# A nanobody against a Bacillaceae DUF5659 protein: interface review

A cysteine in a short loop, just ahead of a β-strand, marks this site on the DUF5659 domain-containing protein from Bacillaceae. The starting nanobody meets it with both CDR1 and CDR3, while CDR2 reaches toward the target's C-terminal helix.

Target sequence: MSVNNIKNQLKTLCYYNNCEITHTFSKDGHPFLKVCCLKNTKTLQVTFVACQTIEYYEDVTKAASIIEKLINE

Starting nanobody: EVQLVESGGGLVQPGGSLRLSCAASGFPISYFFMSWVRQAPGKGLEWIGRIMGSRNALYNPSLESLVTISRDNSKNTLYLQMNSLRAEDTATYYCARIIRITGGSPNLGNMDVWGQGTTVTVSS

The predicted pose of the binder on its target:
């Protein structure tokens, strides 16, 4: 999945701006991380499925680059 | 069985460098945040840093200039490169798997699997 495709998906999450809409990114054929945009913010919440660790990103471009590298490495 | 095994410790002179390894088995390290922690003789545990992926490392600010954490997912192995070693860097070094943190530095309670440790002695 390309960085631009990921970036567009993340922009869509922030447009609706609630964590009830999530997008799951897979790695090696199974769920790896989930993303939502926190209500009334531009903050992306990234949840790593296996370890239940949460990271926050304020910049869609930075988040997309990080996600692309993690799912493809 | 989930296991972490550290290696590469030993005796090194002040100013020297050393690379520690942490071999993981029973789980893929690429799915987890991984950490290095150390304990000097008679002291408490000191968090060194954590990593997710090959580029997303966060370090204890007091150690950041001395250490580099890296990993090789194809070998399922975590590394700690230490440079310009001093006597106060003498410690047992542990790797640990991290779970359930929300940003920032992990608490020790967030580390569910630990290795047995490898001892580094910095002495003339």
């Amino acid at each position: 999945m390309s960085v631009n495709n990921i970036k567009n998906q993340l922009k869509t999450l922030c447009y609706y701006n609630n964590c009830e809409i999530t997008h799951t990114f897979s790695k090696d054929g199974h769920p790896f991380l989930k993303v939502c945009c926190l209500k009334n913010t531009k903050t992306l919440q990234v949840t790593f499925v296996a370890c239940q660790t949460i990271e926050y990103y304020e910049d869609v471009t930075k988040a997309a680059s990080i996600i692309e590298k993690l799912i493809n490495e | 069985e989930v296991q972490l095994v550290e290696s590469g410790g030993g005796l090194v002179q002040p100013g020297g460098s050393l690379r520690l390894s942490c071999a993981a088995s029973g789980f893929p390290i690429s799915y987890f945040f991984m950490s290095w922690v150390r304990q000097a003789p008679g002291k408490g545990l000191e968090w060194i840093g954590r990593i997710m992926g090959s580029r997303n490392a966060l370090y204890n600010p007091s150690l950041e200039s001395l250490v580099t954490i890296s990993r090789d997912n194809s070998k399922n192995t975590l590394y700690l490169q230490m440079n310009s070693l001093r006597a106060e860097d003498t410690a047992t070094y542990y790797c640990a798997r991290i779970i359930r943190i929300t940003g920032g530095s992990p608490n020790l309670g967030n580390m569910d699997v630990w290795g047995q440790g490898t001892t580094v002695t910095v002495s003339s």

The structures, and whether each swap helps or harms binding, are computed predictions that no measurement has checked. Residues are numbered sequentially along each chain, without an antibody scheme. Each trial is built on and compared with the current lead, initially the starting design.

## CDR2 and the cysteine loop

Trial 1 makes R55->V in CDR2 and I99->L in CDR3, and the result is more likely to bind, by the model. Binder R55 has no lasting contact, whereas valine rests against target I66 and K69, plausibly a better match than a positive charge near lysine. Position 99 touches target C51 either way, and binder I101 gains a backbone hydrogen bond to target T53. Neither swap is isolated, and both enter the current lead.

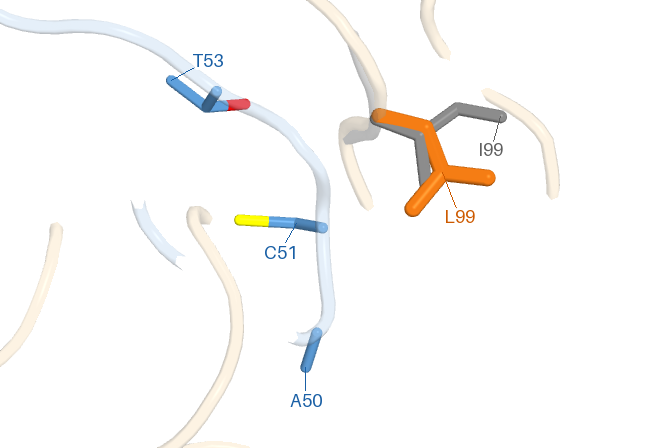
I99->L beside target A50, C51 and T53, with the old side chain gray, the new one orange and target residues blue. In every panel, a dashed line is a polar contact in that particular model; the description keeps to bonds found in a majority of the models.

Trial 2 pairs Y31->E in CDR1 with L99->W, which the model finds less likely to bind. Binder Y31 lies against target K27 and F32 and hydrogen-bonds to D28 and the K27 backbone. The variant cannot be placed reliably, but glutamate might be repelled by target D28, and tryptophan might crowd target C51.

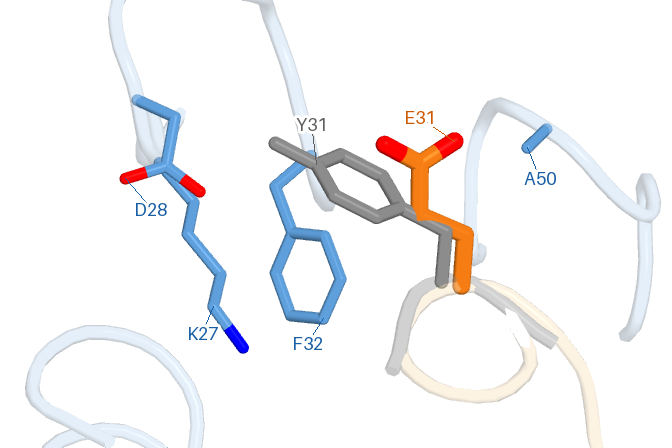
Y31->E with target K27, D28, F32 and A50.

With R50->S in CDR2 and R100->K in CDR3, trial 3 is far less likely to bind, by the model. Binder R50 forms a salt bridge with target E55, while R100 lies against target Q52 and bonds through its backbone to C51 and T53. No dependable structure emerges. The salt bridge is the likelier loss, since serine cannot form it, whereas lysine preserves the charge at 100.

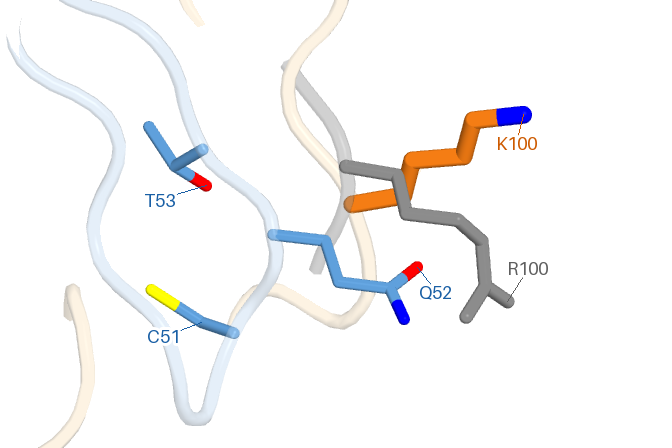
R100->K near target C51, Q52 and T53, with the variant laid onto the earlier design's pose.

## The CDR1 aromatics and their neighbours

Trial 4 combines Y31->K and R100->H, and the model rates it far less likely to bind. Its placement is uncertain. Lysine gives up the ring that meets target F32 and may bring like charges together at target K27, while histidine may fit less well along target Q52.

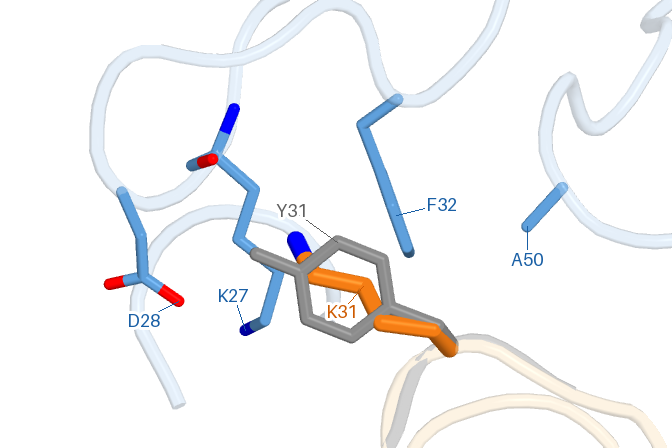
Y31->K near target K27, D28 and F32, with the variant superimposed on the earlier design's pose.

In trial 5, F33->L in CDR1 and I101->F in CDR3 leave the design far less likely to bind, by the model. Binder F33 spans target F48, C51, T53 and E55, and I101 rests on target T53 while pairing its backbone with I54. There is no trustworthy pose to inspect. Leucine may cover too little of that surface, or the new ring may disturb the pairing.

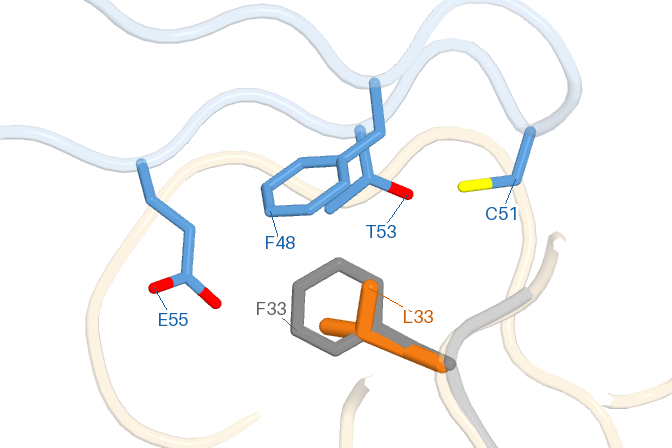
F33->L among target F48, C51, T53 and E55.

Trial 6 makes Y31->F and F32->Y in CDR1. By the model, this design is more likely to bind. Binder F31 gives up the tyrosine's hydrogen bonds, stays against target K27 and F32, and adds H30, suggesting that the ring matters more than the hydroxyl. Binder Y32 covers target A50 and C51 as its predecessor does. Elsewhere, binder V55 reaches target L70 and binder M52 leaves target F32. Both swaps carry forward and share the credit.

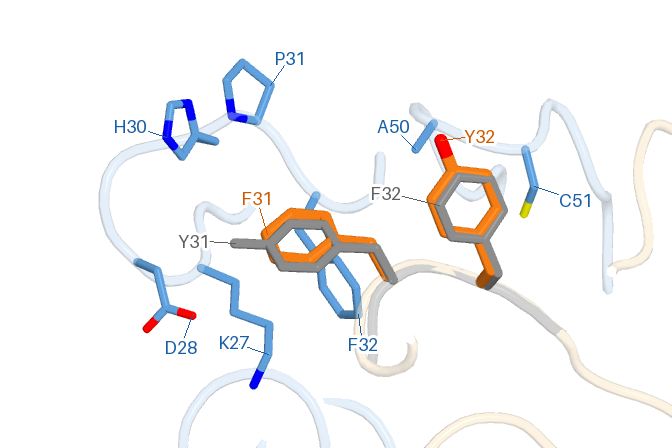
Y31->F and F32->Y with target K27, D28, H30, F32, A50 and C51.

Trial 7 introduces G53->Y and N56->S in CDR2, making binding far less likely in the model. Binder G53 only grazes target L70 and E73, and tyrosine lies against target I66 and L70. However, serine drops the hydrogen bond from N56 to target E55, binder F33 leaves target C51, and binder V55 leaves target L70. The added bulk may come at the expense of its neighbours.

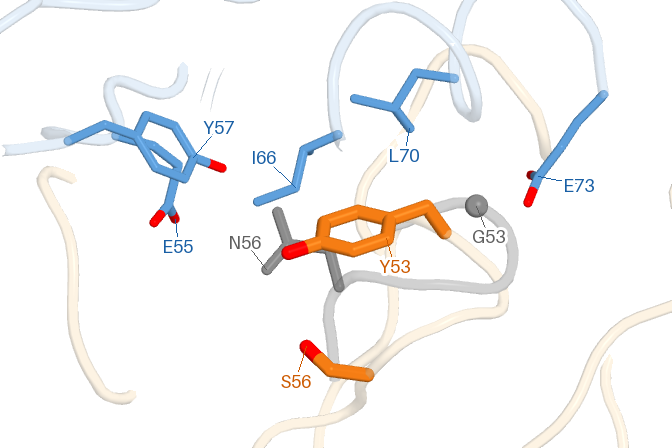
G53->Y and N56->S with target E55, Y57, I66, L70 and E73.

F31->V and L99->F make up trial 8, which the model judges far less likely to bind. The new contacts are unknown, as the complex is poorly defined. Valine may be too short to cover target K27, H30 and F32, and phenylalanine may fit against target C51 less well than leucine.

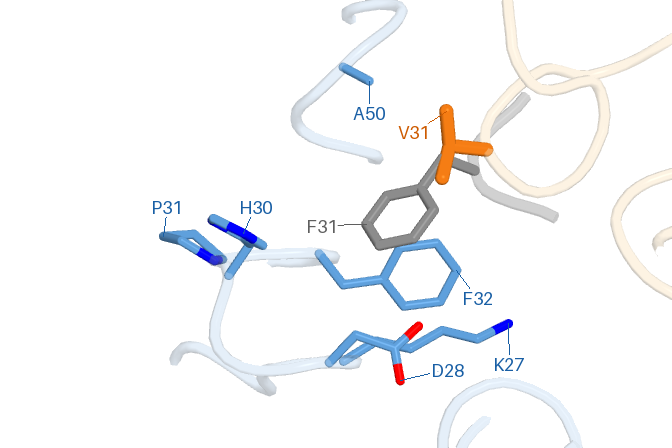
F31->V beside target K27, H30 and F32.

## The strand edge and its flanks

Trial 9 changes CDR3 with I101->M and T102->V, and the model finds it more likely to bind. Methionine keeps the contacts with target T53 and the backbone pairing with I54. Valine, like threonine, sits against target I54 and Y56, and binder F33 slips off target C51. These contacts do not explain the gain, although a methyl in place of a hydroxyl plausibly suits the nonpolar neighbours of position 102. Both swaps join the current lead.

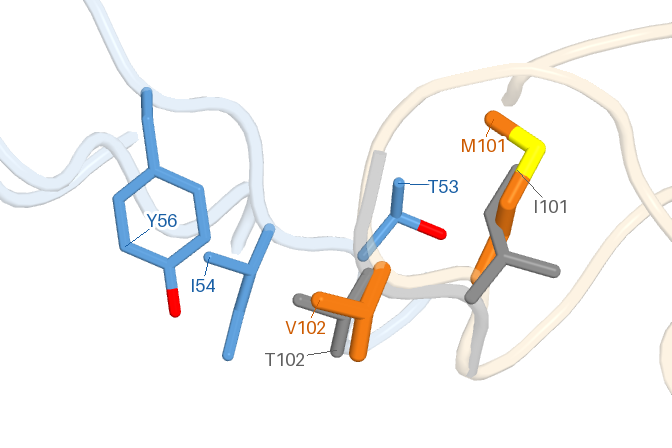
I101->M and T102->V along target T53, I54 and Y56.

Trial 10, with R100->G and V102->R, is less likely to bind, by the model. Glycine keeps the backbone bond to target C51 and adds one to T53, but loses the hydrogen bond to Q52. Arginine at 102 touches target I54 but not Y56. A looser loop and poorer nonpolar cover could both contribute.

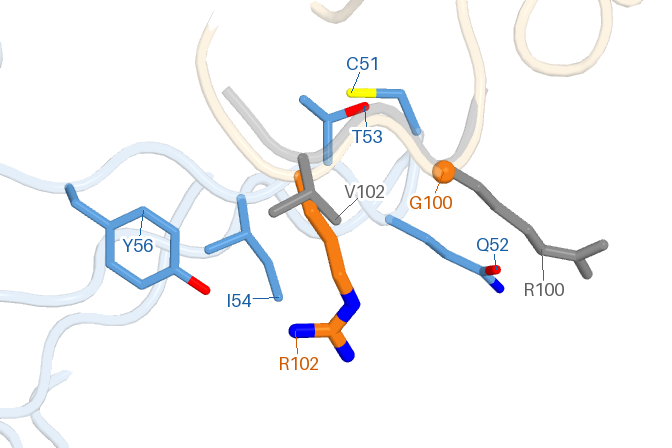
R100->G and V102->R along target C51, Q52, T53, I54 and Y56.

In trial 11, S30->W in CDR1 and M52->I in CDR2 lower the modelled likelihood of binding. Tryptophan leans on target K27, which serine only brushes. Isoleucine keeps methionine's contact with target F48 but misses L70, and binder N56 loses its bond to target E55. The shorter, branched side chain may be unable to bridge strand and helix.

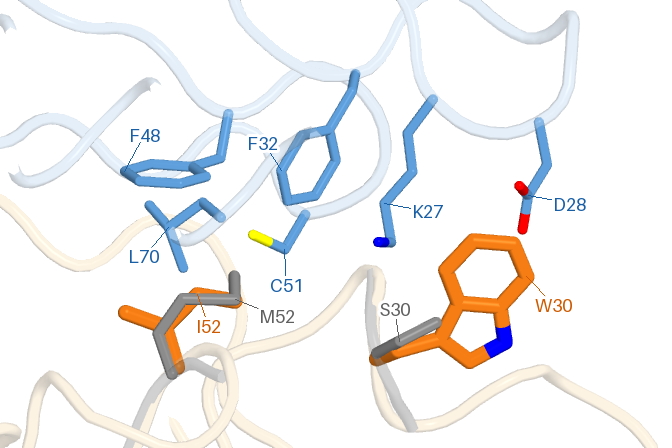
M52->I and S30->W with target K27, F32, F48 and L70.

Trial 12 places aromatics in CDR3 through L99->Y and R100->F, and is less likely to bind according to the model. Tyrosine keeps target C51 and adds packing and a hydrogen bond at Q52. Phenylalanine retains the backbone bond to target C51 but replaces arginine's hydrogen bond to Q52 with packing. The contacts offer no clear cause for the decline.

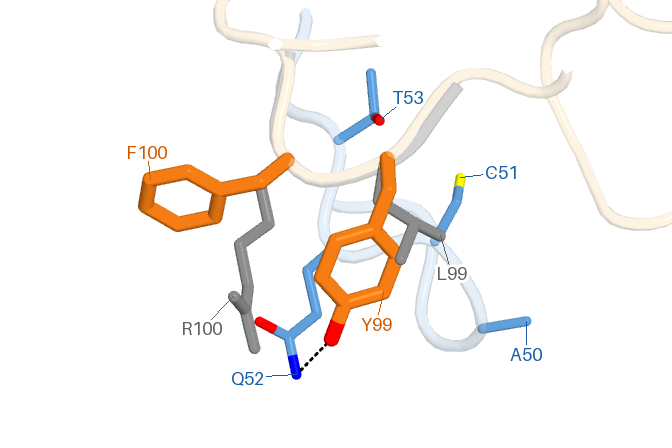
R100->F and L99->Y around target A50, C51, Q52 and T53.

For trial 13, F33->Q and G103->I, the model makes binding far less likely. Binder F33 covers target F48, T53 and E55, while G103 in CDR3 pairs with the backbone of target I54. The variant has no reliable placement. Glutamine removes a broad nonpolar face, and isoleucine may resist a backbone shape that glycine adopts easily.

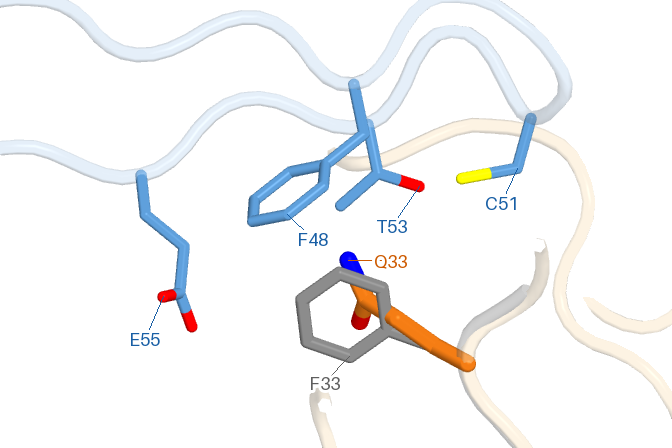
F33->Q among target F48, C51, T53 and E55, with the variant overlaid on the earlier design's pose.

## From the cysteine loop to the C-terminus

Trial 14 couples Y32->F with N107->P in CDR3 and is less likely to bind, by the model. Either ring at 32 meets target A50 and C51, neither residue at 107 holds a steady contact, and binder F31 gains target A50. The cause is not visible in these contacts. The missing hydroxyl or proline's constraint on the loop could be responsible.

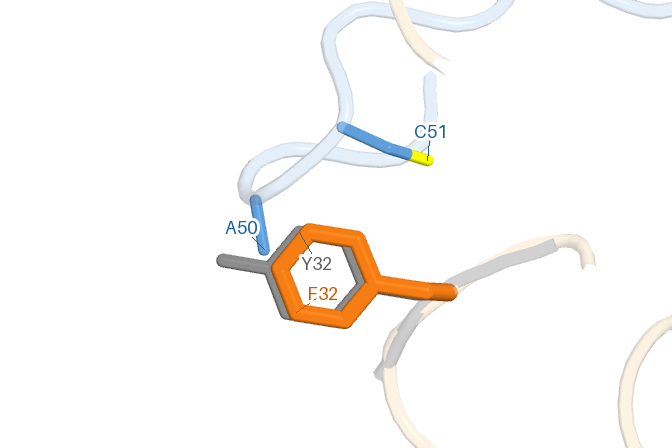
Y32->F beside target A50 and C51.

Y32->I and L99->I, in trial 15, give a design the model considers less likely to bind. Binder I32 still touches target A50 and C51, but I99 only skims target C51 and T53. Isoleucine at 99 does pack against that cysteine in the starting design, so its fit probably depends on the surrounding residues.

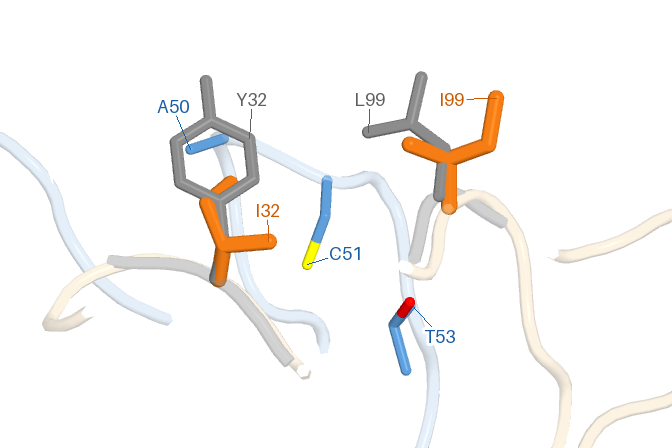
Y32->I and L99->I around target A50, C51 and T53.

Trial 16 makes S54->L in CDR2 and R100->K, and is about as likely to bind as the current lead, by the model. Leucine trades serine's hydrogen bonds to target E73 for packing. Lysine makes a similar trade at target Q52, with backbone bonds to C51 and T53. Binder S30 gains a backbone bond to target K27, while binder V55, N56 and V102 lose target K69, E55 and I54, respectively. The tolerance of lysine here points to R50->S as the main problem in trial 3. Neither swap is kept.

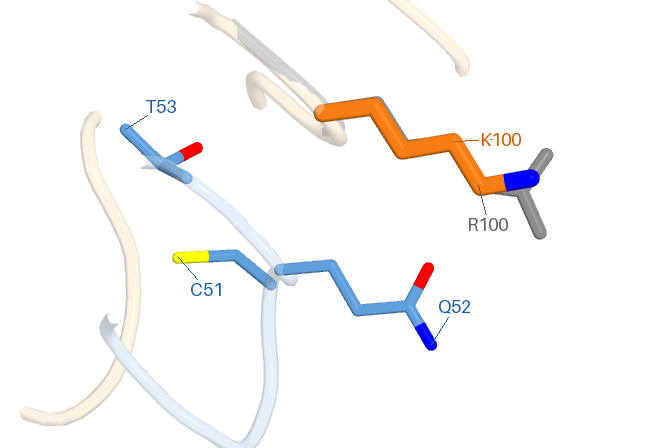
R100->K beside target C51, Q52 and T53.

Trial 17 brings L99->Q and M101->G, and the modelled design is far less likely to bind. Its position on the target is unresolved. Glutamine puts a polar group where leucine meets target C51, while glycine removes the side chain that covers target T53 and may loosen the pairing with I54.

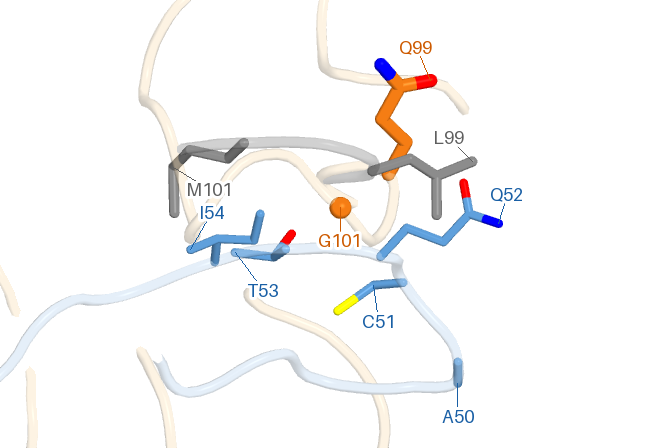
M101->G and L99->Q near target C51, T53 and I54, with the variant laid onto the earlier design's pose.

With G53->N and V102->M, trial 18 comes out far less likely to bind in the model. Asparagine presses against target L70 and E73, but binder S54 loses its hydrogen bonds to target E73, as does binder N56 to target E55. Methionine keeps target I54 and loses Y56. As in trial 7, a side chain at 53 may displace CDR2, though neither trial tests this alone.

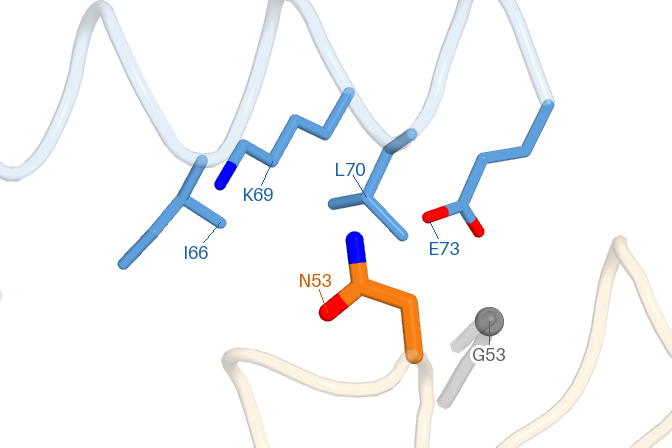
G53->N near target I66, K69, L70 and E73.

## The whole interface

The best design is that of trial 9, carrying Y31->F, F32->Y, R55->V, I99->L, I101->M and T102->V. By the model, it is far more likely to bind than the start, and its interface is predicted with moderate confidence.

Final nanobody: EVQLVESGGGLVQPGGSLRLSCAASGFPISFYFMSWVRQAPGKGLEWIGRIMGSVNALYNPSLESLVTISRDNSKNTLYLQMNSLRAEDTATYYCARILRMVGGSPNLGNMDVWGQGTTVTVSS

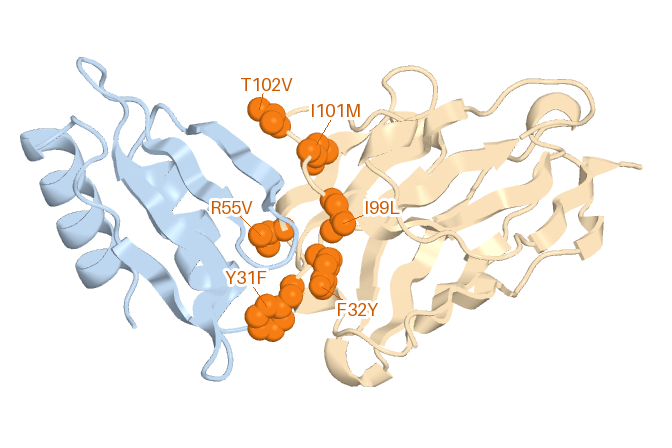
The final complex, with the target pale blue, the binder pale orange and side chains that differ from the start as orange spheres.

The predictions favor a CDR3 that runs along the target's strand edge, with binder positions 100, 101 and 103 bonding to the backbone of target C51 and I54. Because swaps come in pairs, individual side-chain preferences are inferences. The favored CDR3 has leucine at 99 against the cysteine, arginine or lysine at 100, methionine at 101 over target T53, valine at 102 against target I54 and Y56, and glycine at 103.

In CDR1, the predictions favor aromatics: phenylalanine at 31 against target K27, H30 and F32, tyrosine at 32 on the cysteine loop, and phenylalanine at 33 over target F48. In CDR2, they favor R50 and N56 as partners for target E55, a long nonpolar residue at 52, glycine at 53 and a small nonpolar residue at 55 against the helix. Binder position 54 appears to accept serine or leucine.

On the binder, the predictions argue against removing R50, replacing the CDR1 rings with charged, polar or aliphatic residues, adding a side chain at 53 or 103, placing an aromatic or glutamine at 99, using glycine or phenylalanine at 101, or lengthening 102. Extra contact from a larger residue does not by itself improve predicted binding at this site.